# Nanobody mutations against a Paenibacillus phosphopantetheine-binding protein

The target was a phosphopantetheine-binding protein from Paenibacillus.

Target sequence: MGNVEQIVLNSYRKVLEDSGRDTNVSLDVVIGRNTGLDSLGLVNLMVEIEEALDITLESVLIEIRQSIMLFELVPLVERALKESMS

Starting nanobody (VHH), numbered sequentially along the chain: EVQLQASGGGLVQAGGSLRLSCAASGSIVDFLFMAWYRQSPGKERELVAKSVLGLTKYADSVKGRFTISNDAAKNTVDLQMNSLKPEDTAVYYCNARDILRTRPSLDAENVWGQGTQVTVSS

All structures were computed rather than measured, as was each verdict on whether a mutation strengthened binding, weakened it or left it alone.

## Candidate 1: Phe33Tyr

Phe33Tyr, in the binder's CDR1, was predicted to strengthen binding. Phenylalanine had rested against target Asp54, and tyrosine kept that contact while adding a hydrogen bond to the same residue. The hydroxyl probably explained the gain, since it offered the aspartate a polar partner without giving up the ring. This candidate became the working design.

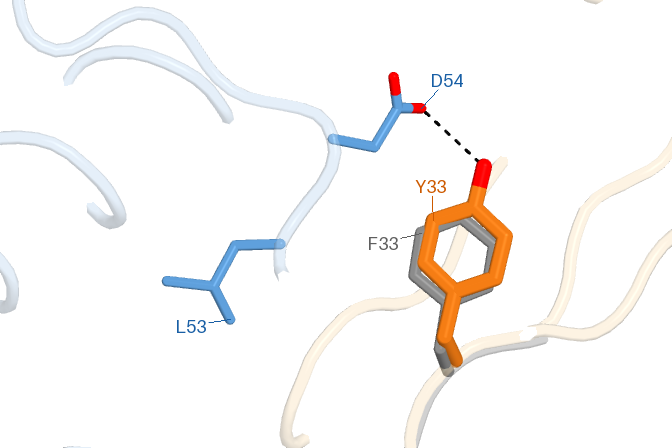
Phe33Tyr beside target Leu53 and Asp54, with the old side chain in gray, the new one in orange and target residues in blue. Dashes in these pictures mark polar contacts in a single prediction; a bond that most other predictions lack is treated as absent in the text.

## Candidate 2: Ser105Arg

Ser105Arg, in CDR3, left predicted binding about the same. Serine had only grazed target Lys14 and Glu17, and arginine did no more, forming no salt bridge with the glutamate despite its length and charge. The working design kept Ser105.

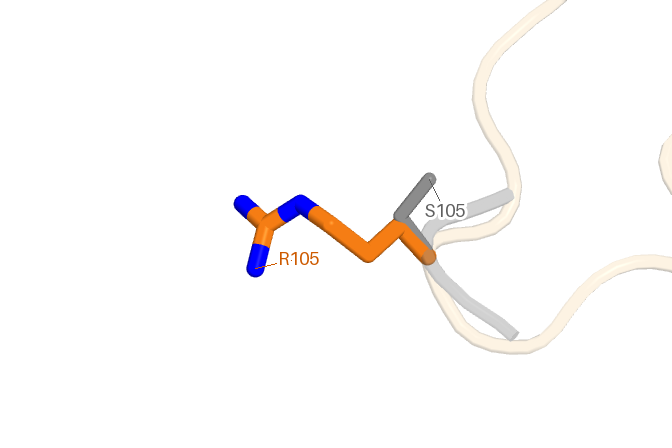
Ser105Arg, with no target residue near enough to be drawn.

## Candidate 3: Leu55Ile + Ile99Phe

Leu55Ile in CDR2 with Ile99Phe in CDR3 gave a much poorer predicted binder. Ile55 still lay against target Leu81 and Met85 but no longer reached Lys82. Binder Phe99 kept target Ala52 and lost Ile7. Binder Leu100 also left target Ile7, and binder Arg97 lost its salt bridge to target Asp54, although CDR2 gained some hydrophobic contact. The bulky ring may have displaced CDR3, but neither mutation was tested alone. Both were dropped.

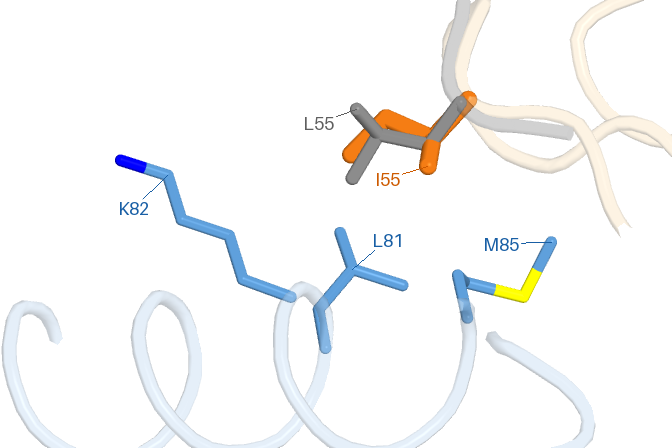
Leu55Ile with target Leu81, Lys82 and Met85.

## Candidate 4: Lys57Asn + Ser105Gln + Leu106Ile

Lys57Asn in CDR2, together with Ser105Gln and Leu106Ile in CDR3, was predicted to diminish binding. The shorter Asn57 stayed against target Met85 but lacked lysine's hydrogen bond to the target Ser84 backbone. Gln105 merely brushed target Glu17. Leu106 had leaned on target Arg13 and Lys14, whereas isoleucine, which branches nearer the backbone, found no lasting contact. The neighboring salt bridge from binder Asp107 to target Lys14 also disappeared. Any of these losses could have mattered, and the working design was unchanged.

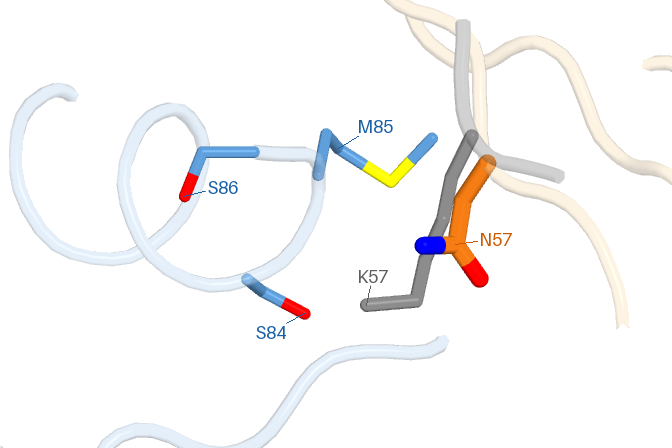
Lys57Asn with target Ser84, Met85 and Ser86.

## Candidate 5: Leu106Tyr + Ala108Ile

The CDR3 pair Leu106Tyr + Ala108Ile was a predicted gain. Tyr106 retained leucine's contacts with target Arg13 and Lys14, extended to Asn10 and Thr23, and hydrogen-bonded to that threonine. Binder Ala108 had scarcely reached target Ala52, while isoleucine settled against both Glu51 and Ala52. The larger side chains appeared to cover surface that had gone unused, though their shares of the gain could not be separated here. Both entered the working design.

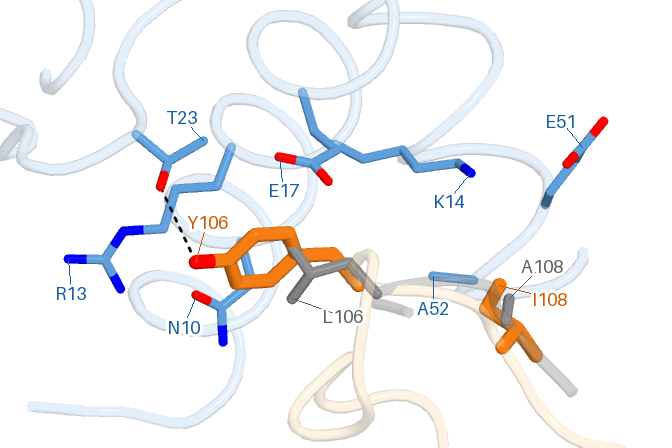
Leu106Tyr + Ala108Ile with target Asn10, Arg13, Lys14, Glu17, Thr23, Glu51 and Ala52.

## Candidate 6: Arg101Gln + Tyr106Ser

Arg101Gln + Tyr106Ser, both in CDR3, was predicted to weaken binding sharply. Arg101 had spanned target Asn10, Ser11 and Glu48, with hydrogen bonds to Ser11 and the Glu48 backbone and a salt bridge to the Glu48 side chain. The shorter, neutral glutamine held none of these. Ser106 replaced tyrosine's broad packing with just a backbone hydrogen bond to target Lys14, and binder Asp107 lost its salt bridge. The loop had probably lost important anchors, and the pair was discarded.

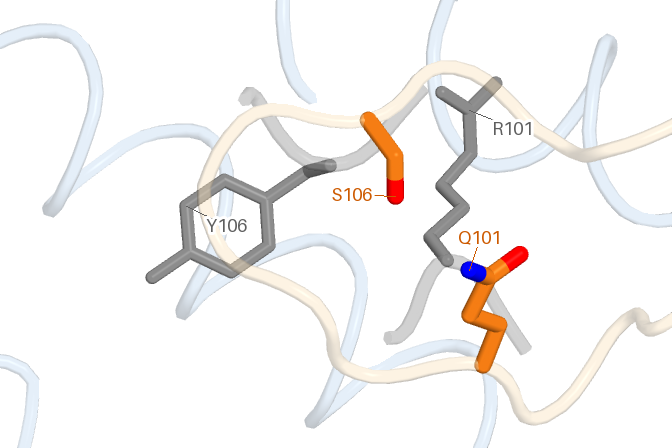
Arg101Gln + Tyr106Ser, with the old binder superimposed on the new pose and no target residue close enough to draw.

## Candidate 7: Arg97Lys

Arg97Lys, in CDR3, made little difference to predicted binding. Lysine preserved the hydrogen bond to the target Glu51 backbone but gave up arginine's packing and salt bridge with target Asp54. Meanwhile, binder Leu100 picked up target Asn3. That salt bridge seemed dispensable, perhaps because binder Tyr33 and Lys50 already engaged the aspartate. The working design kept Arg97.

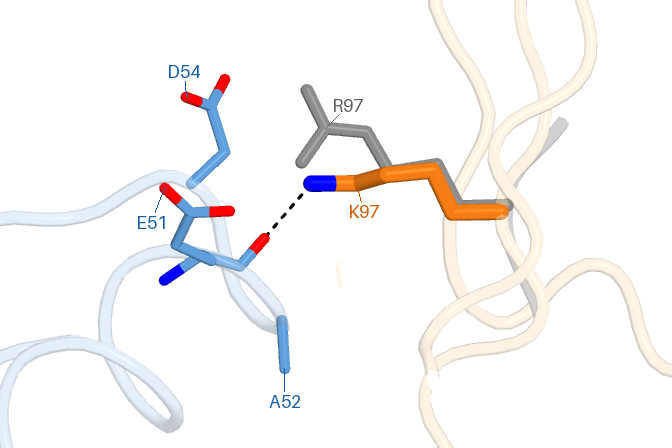
Arg97Lys with target Glu51, Ala52 and Asp54.

## Candidate 8: Lys57Phe + Arg97Leu + Ile108Met

Combining Lys57Phe, Arg97Leu and Ile108Met brought a large predicted loss. The binder could not be placed reliably on the target, so its new contacts were unknown. Phenylalanine and leucine side chains could not have supplied the hydrogen bonds that Lys57 and Arg97 had made to the target backbone at Ser84 and Glu51. This offered a possible explanation, as did altered packing at binder position 108. None was carried forward.

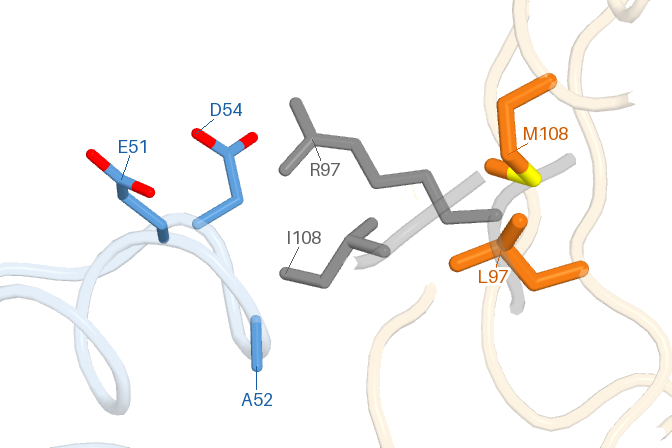
Arg97Leu + Ile108Met, overlaid on the earlier design's pose, with target Glu51, Ala52 and Asp54.

## Candidate 9: Arg97Lys + Leu100Asp + Ile108Asn

Arg97Lys + Leu100Asp + Ile108Asn, all in CDR3, was predicted to diminish binding greatly. Leu100 had lain against target Gln6 and Ile7 and made a backbone hydrogen bond to Asn10, but aspartate only skimmed Asn10. Asn108 kept target Ala52 and lost Glu51, while binder Lys97 behaved as before. Binder Ile99 and Tyr106 also lost some packing, and a new hydrogen bond from binder Ser105 to target Glu17 did not compensate. Since Arg97Lys alone had been neutral, the polar replacements at 100 and 108 were the likelier causes. The set was dropped.

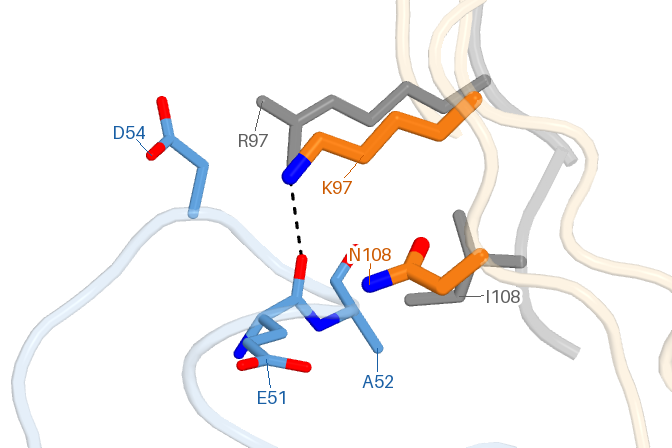
Arg97Lys + Ile108Asn with target Glu51, Ala52 and Asp54.

## Candidate 10: Ile99Tyr

Ile99Tyr alone produced a far poorer predicted binder. Tyrosine kept isoleucine's contacts with target Ile7 and Ala52 and even added Asn10, but the surrounding loop suffered. Binder Leu100 lost target Ile7 and its backbone hydrogen bond to Asn10, binder Tyr106 lost its hydrogen bond to target Thr23, and binder Asp107 came near the like-charged target Glu17. As with phenylalanine in candidate 3, an aromatic ring seemed too bulky here for CDR3 to seat well. Ile99 stayed.

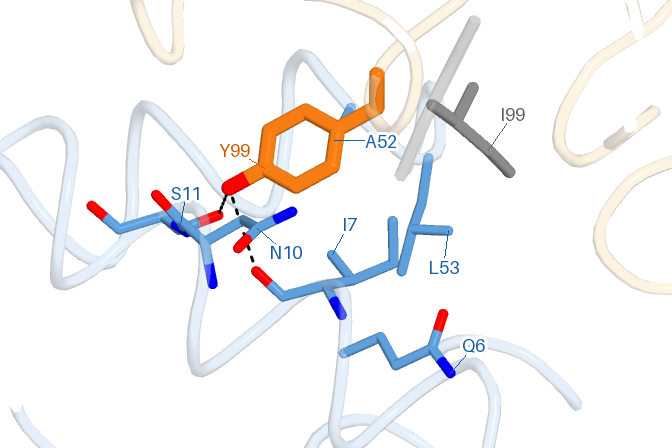
Ile99Tyr with target Gln6, Ile7, Asn10, Ser11, Ala52 and Leu53.

## Candidate 11: Val52Glu + Arg101Tyr + Thr102Gln

Val52Glu in CDR2, with Arg101Tyr and Thr102Gln in CDR3, was predicted to weaken binding severely. Val52 had sat on a hydrophobic patch formed by target Leu53, Leu81 and Met85. Glutamate brought a charge to that patch and lost Leu81. Binder Tyr101 made no persistent contact in place of arginine's network, and binder Arg97 lost its salt bridge. Gln102 packed against and hydrogen-bonded to target Asn10, which threonine had hardly touched, but the other changes apparently outweighed this. The working design stood.

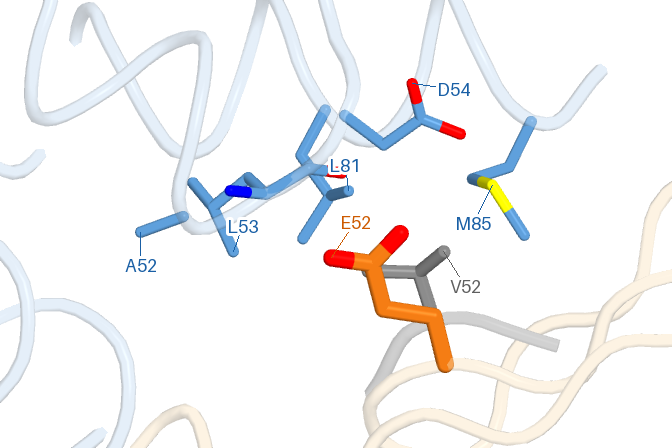
Val52Glu with target Ala52, Leu53, Asp54, Leu81 and Met85.

## Candidate 12: Arg101Trp + Tyr106Glu

Arg101Trp + Tyr106Glu was a predicted loss. Tryptophan made only glancing contact with target Gln6, suggesting that bulk could not replace arginine's charge and hydrogen bonds. Glu106 might have paired with target Arg13 or Lys14, yet it merely brushed Lys14 and forfeited tyrosine's packing. Binder Pro104 came against target Arg13 instead. Neither mutation was kept.

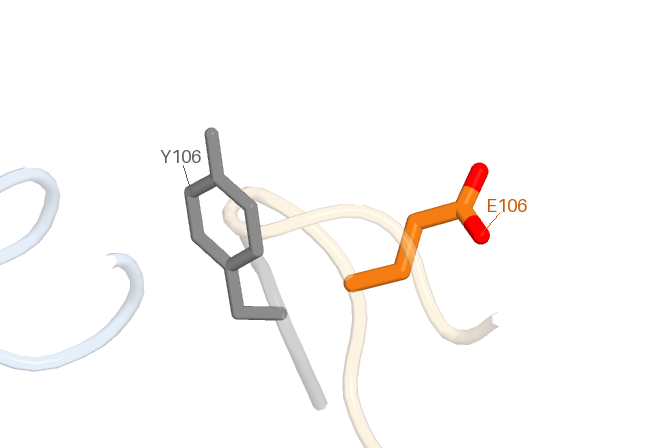
Tyr106Glu, with the old binder overlaid on the new pose and no target residue near enough to show.

## Candidate 13: Leu32Tyr + Arg97Lys + Ser105Arg

Leu32Tyr in CDR1, joined by Arg97Lys and Ser105Arg, was predicted to boost binding. Tyr32 lay against target Asn3, as leucine had. Lys97 again held the target Glu51 backbone without engaging Asp54, and binder Arg105 remained at the fringe of target Lys14 and Glu17. Binder Leu100 regained target Asn3, but that had also happened in the neutral candidate 7, so the contacts did not explain the gain. The earlier neutral results at 97 and 105 hinted at a role for Tyr32, although it was never tested alone. All three mutations joined the working design.

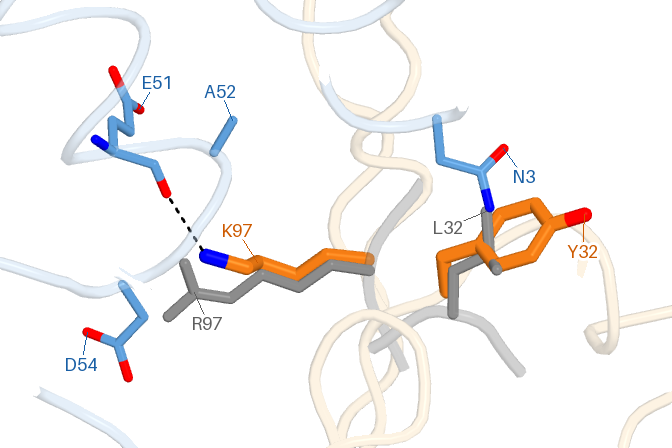
Leu32Tyr + Arg97Lys with target Asn3, Glu51, Ala52 and Asp54.

## Candidate 14: Tyr32Arg + Leu53Trp + Thr102Ala

Tyr32Arg + Leu53Trp + Thr102Ala, one mutation in each CDR, gave a much poorer predicted binder. No dependable model of the complex emerged. Previously, binder Tyr32 had met target Asn3, binder Leu53 had nestled among target Asn3, Ile7 and Leu53, and binder Thr102 had been marginal. Tryptophan may have been too large for that site, but the cause remained unresolved. The candidate was set aside.

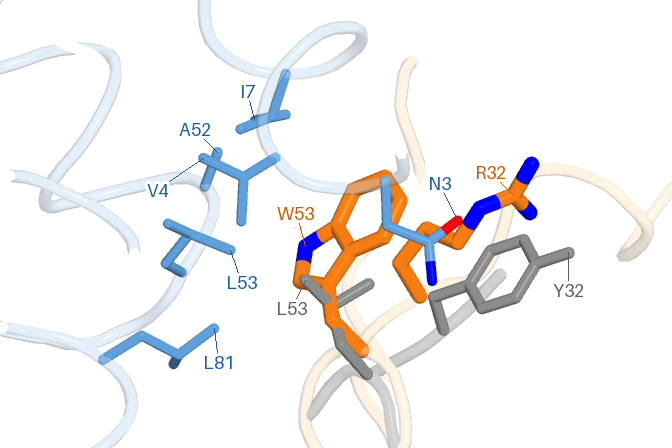
Tyr32Arg + Leu53Trp with target Asn3, Val4, Ile7, Ala52, Leu53 and Leu81.

## Candidate 15: Leu100Thr

Leu100Thr was predicted to weaken binding. Leucine had covered Asn3, Gln6 and Ile7 along a target helix, with a backbone hydrogen bond to Asn10, whereas threonine kept no stable contact. CDR1 found new hydrogen bonds to the target backbone, but binder Leu53 lost target Ile7 and binder Ile99 lost target Ala52. Together with candidate 9, this suggested that position 100 needed leucine's nonpolar reach. Leu100 was retained.

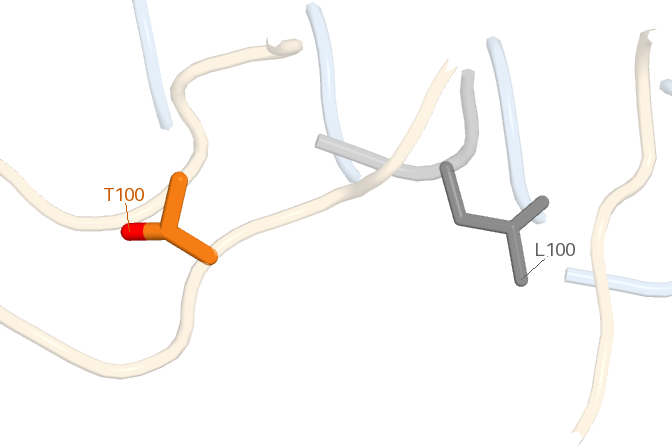
Leu100Thr, with the old binder superimposed on the new pose and no target residue within drawing range.

## Candidate 16: Lys50Thr

Lys50Thr, in CDR2, caused a large predicted loss. Threonine still touched target Met85 but lacked lysine's salt bridge to target Asp54 and its hydrogen bond to that residue's backbone. Binder Tyr32 and Val52 also lost packing. A long, positively charged side chain appeared important here, unlike the dispensable salt bridge from position 97 to the same aspartate. Lys50 remained.

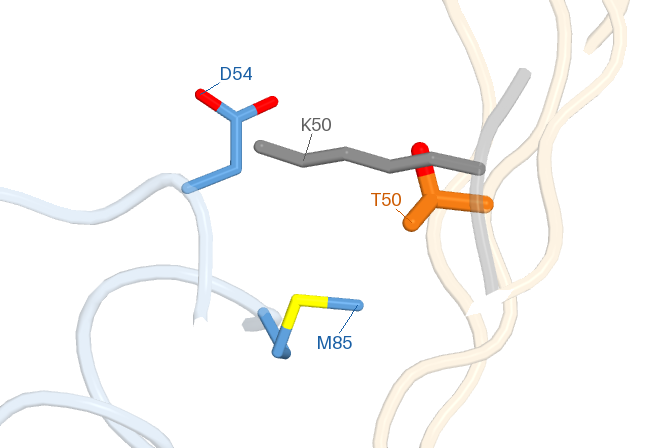
Lys50Thr with target Asp54 and Met85.

## Candidate 17: Tyr106Leu

Tyr106Leu, a return to the starting residue, was predicted to diminish binding. Leucine still contacted target Asn10, Arg13 and Lys14 and added Glu17, but the packing and hydrogen bond at target Thr23 were gone. Binder Tyr32 also left target Asn3. This single reversal supported a contribution from Tyr106 itself, probably through its reach to the threonine. The working design kept tyrosine.

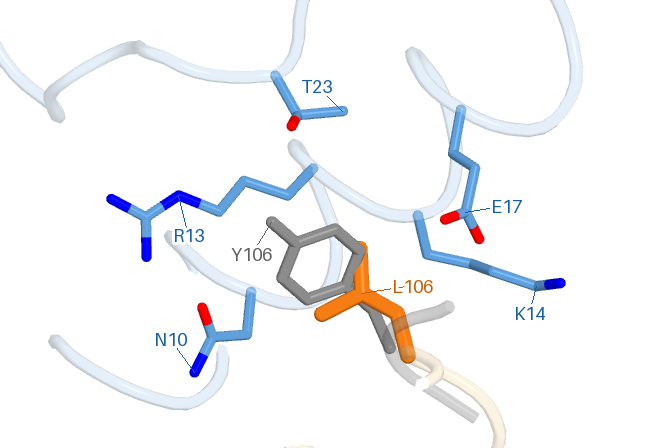
Tyr106Leu with target Asn10, Arg13, Lys14, Glu17 and Thr23.

## Candidate 18: Lys50His + Leu53Trp + Thr56Phe

The CDR2 set Lys50His + Leu53Trp + Thr56Phe was a far poorer predicted binder. Its placement was too uncertain for contacts to be read. Histidine, shorter than lysine and mostly uncharged, was unlikely to preserve the salt bridge to target Asp54. Trp53 may again have crowded the interface, while Thr56 had only grazed target Met85. The effects could not be separated, and none of the mutations was adopted.

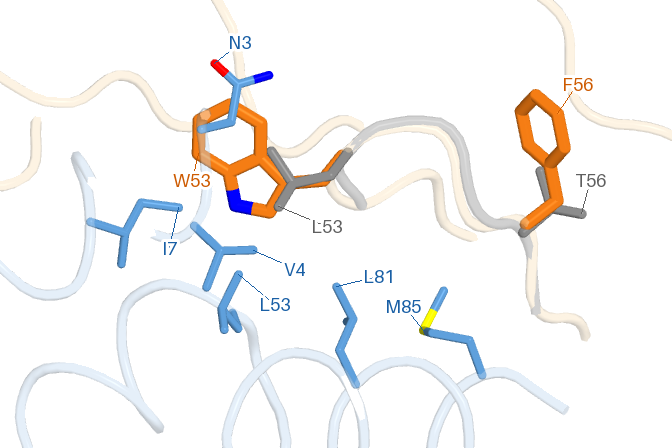
Leu53Trp + Thr56Phe, overlaid on the earlier design's pose, with target Asn3, Val4, Ile7, Leu53, Leu81 and Met85.

## The resulting design

Candidate 13 was the best overall, a far better predicted binder than the starting nanobody, with a confidently modelled interface. It carried Leu32Tyr + Phe33Tyr + Arg97Lys + Ser105Arg + Leu106Tyr + Ala108Ile.

Final sequence: EVQLQASGGGLVQAGGSLRLSCAASGSIVDFYYMAWYRQSPGKERELVAKSVLGLTKYADSVKGRFTISNDAAKNTVDLQMNSLKPEDTAVYYCNAKDILRTRPRYDIENVWGQGTQVTVSS

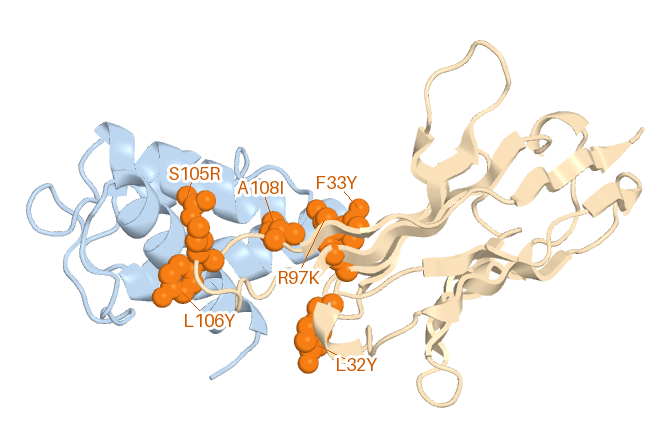
The whole final complex, with the target in pale blue, the binder in pale orange and side chains that differ from the start as orange spheres.

## What the predictions favored

The predictions favored polar anchors around closely fitted aliphatic side chains. Target Asp54 was best served by binder Lys50's charge and Tyr33's hydroxyl. In CDR3, Arg101 linked target Ser11 and Glu48, Tyr106 reached target Thr23, and Asp107 paired with target Lys14. Binder position 97 accepted arginine or lysine for bonding to the target Glu51 backbone, and binder Lys57 played a similar part at target Ser84.

Binder Val52, Leu53, Leu55, Ile99, Leu100 and Ile108 covered the nonpolar surface around target Ile7, Ala52, Leu53, Leu81 and Met85. Single mutations argued against tyrosine at binder position 99, a short polar residue at 50 or 100, and leucine at 106. Combined mutations argued less directly against replacing Arg101, adding a charge at 52 or putting tryptophan at 53. Larger side chains were favored where they reached additional target surface without dislodging these anchors.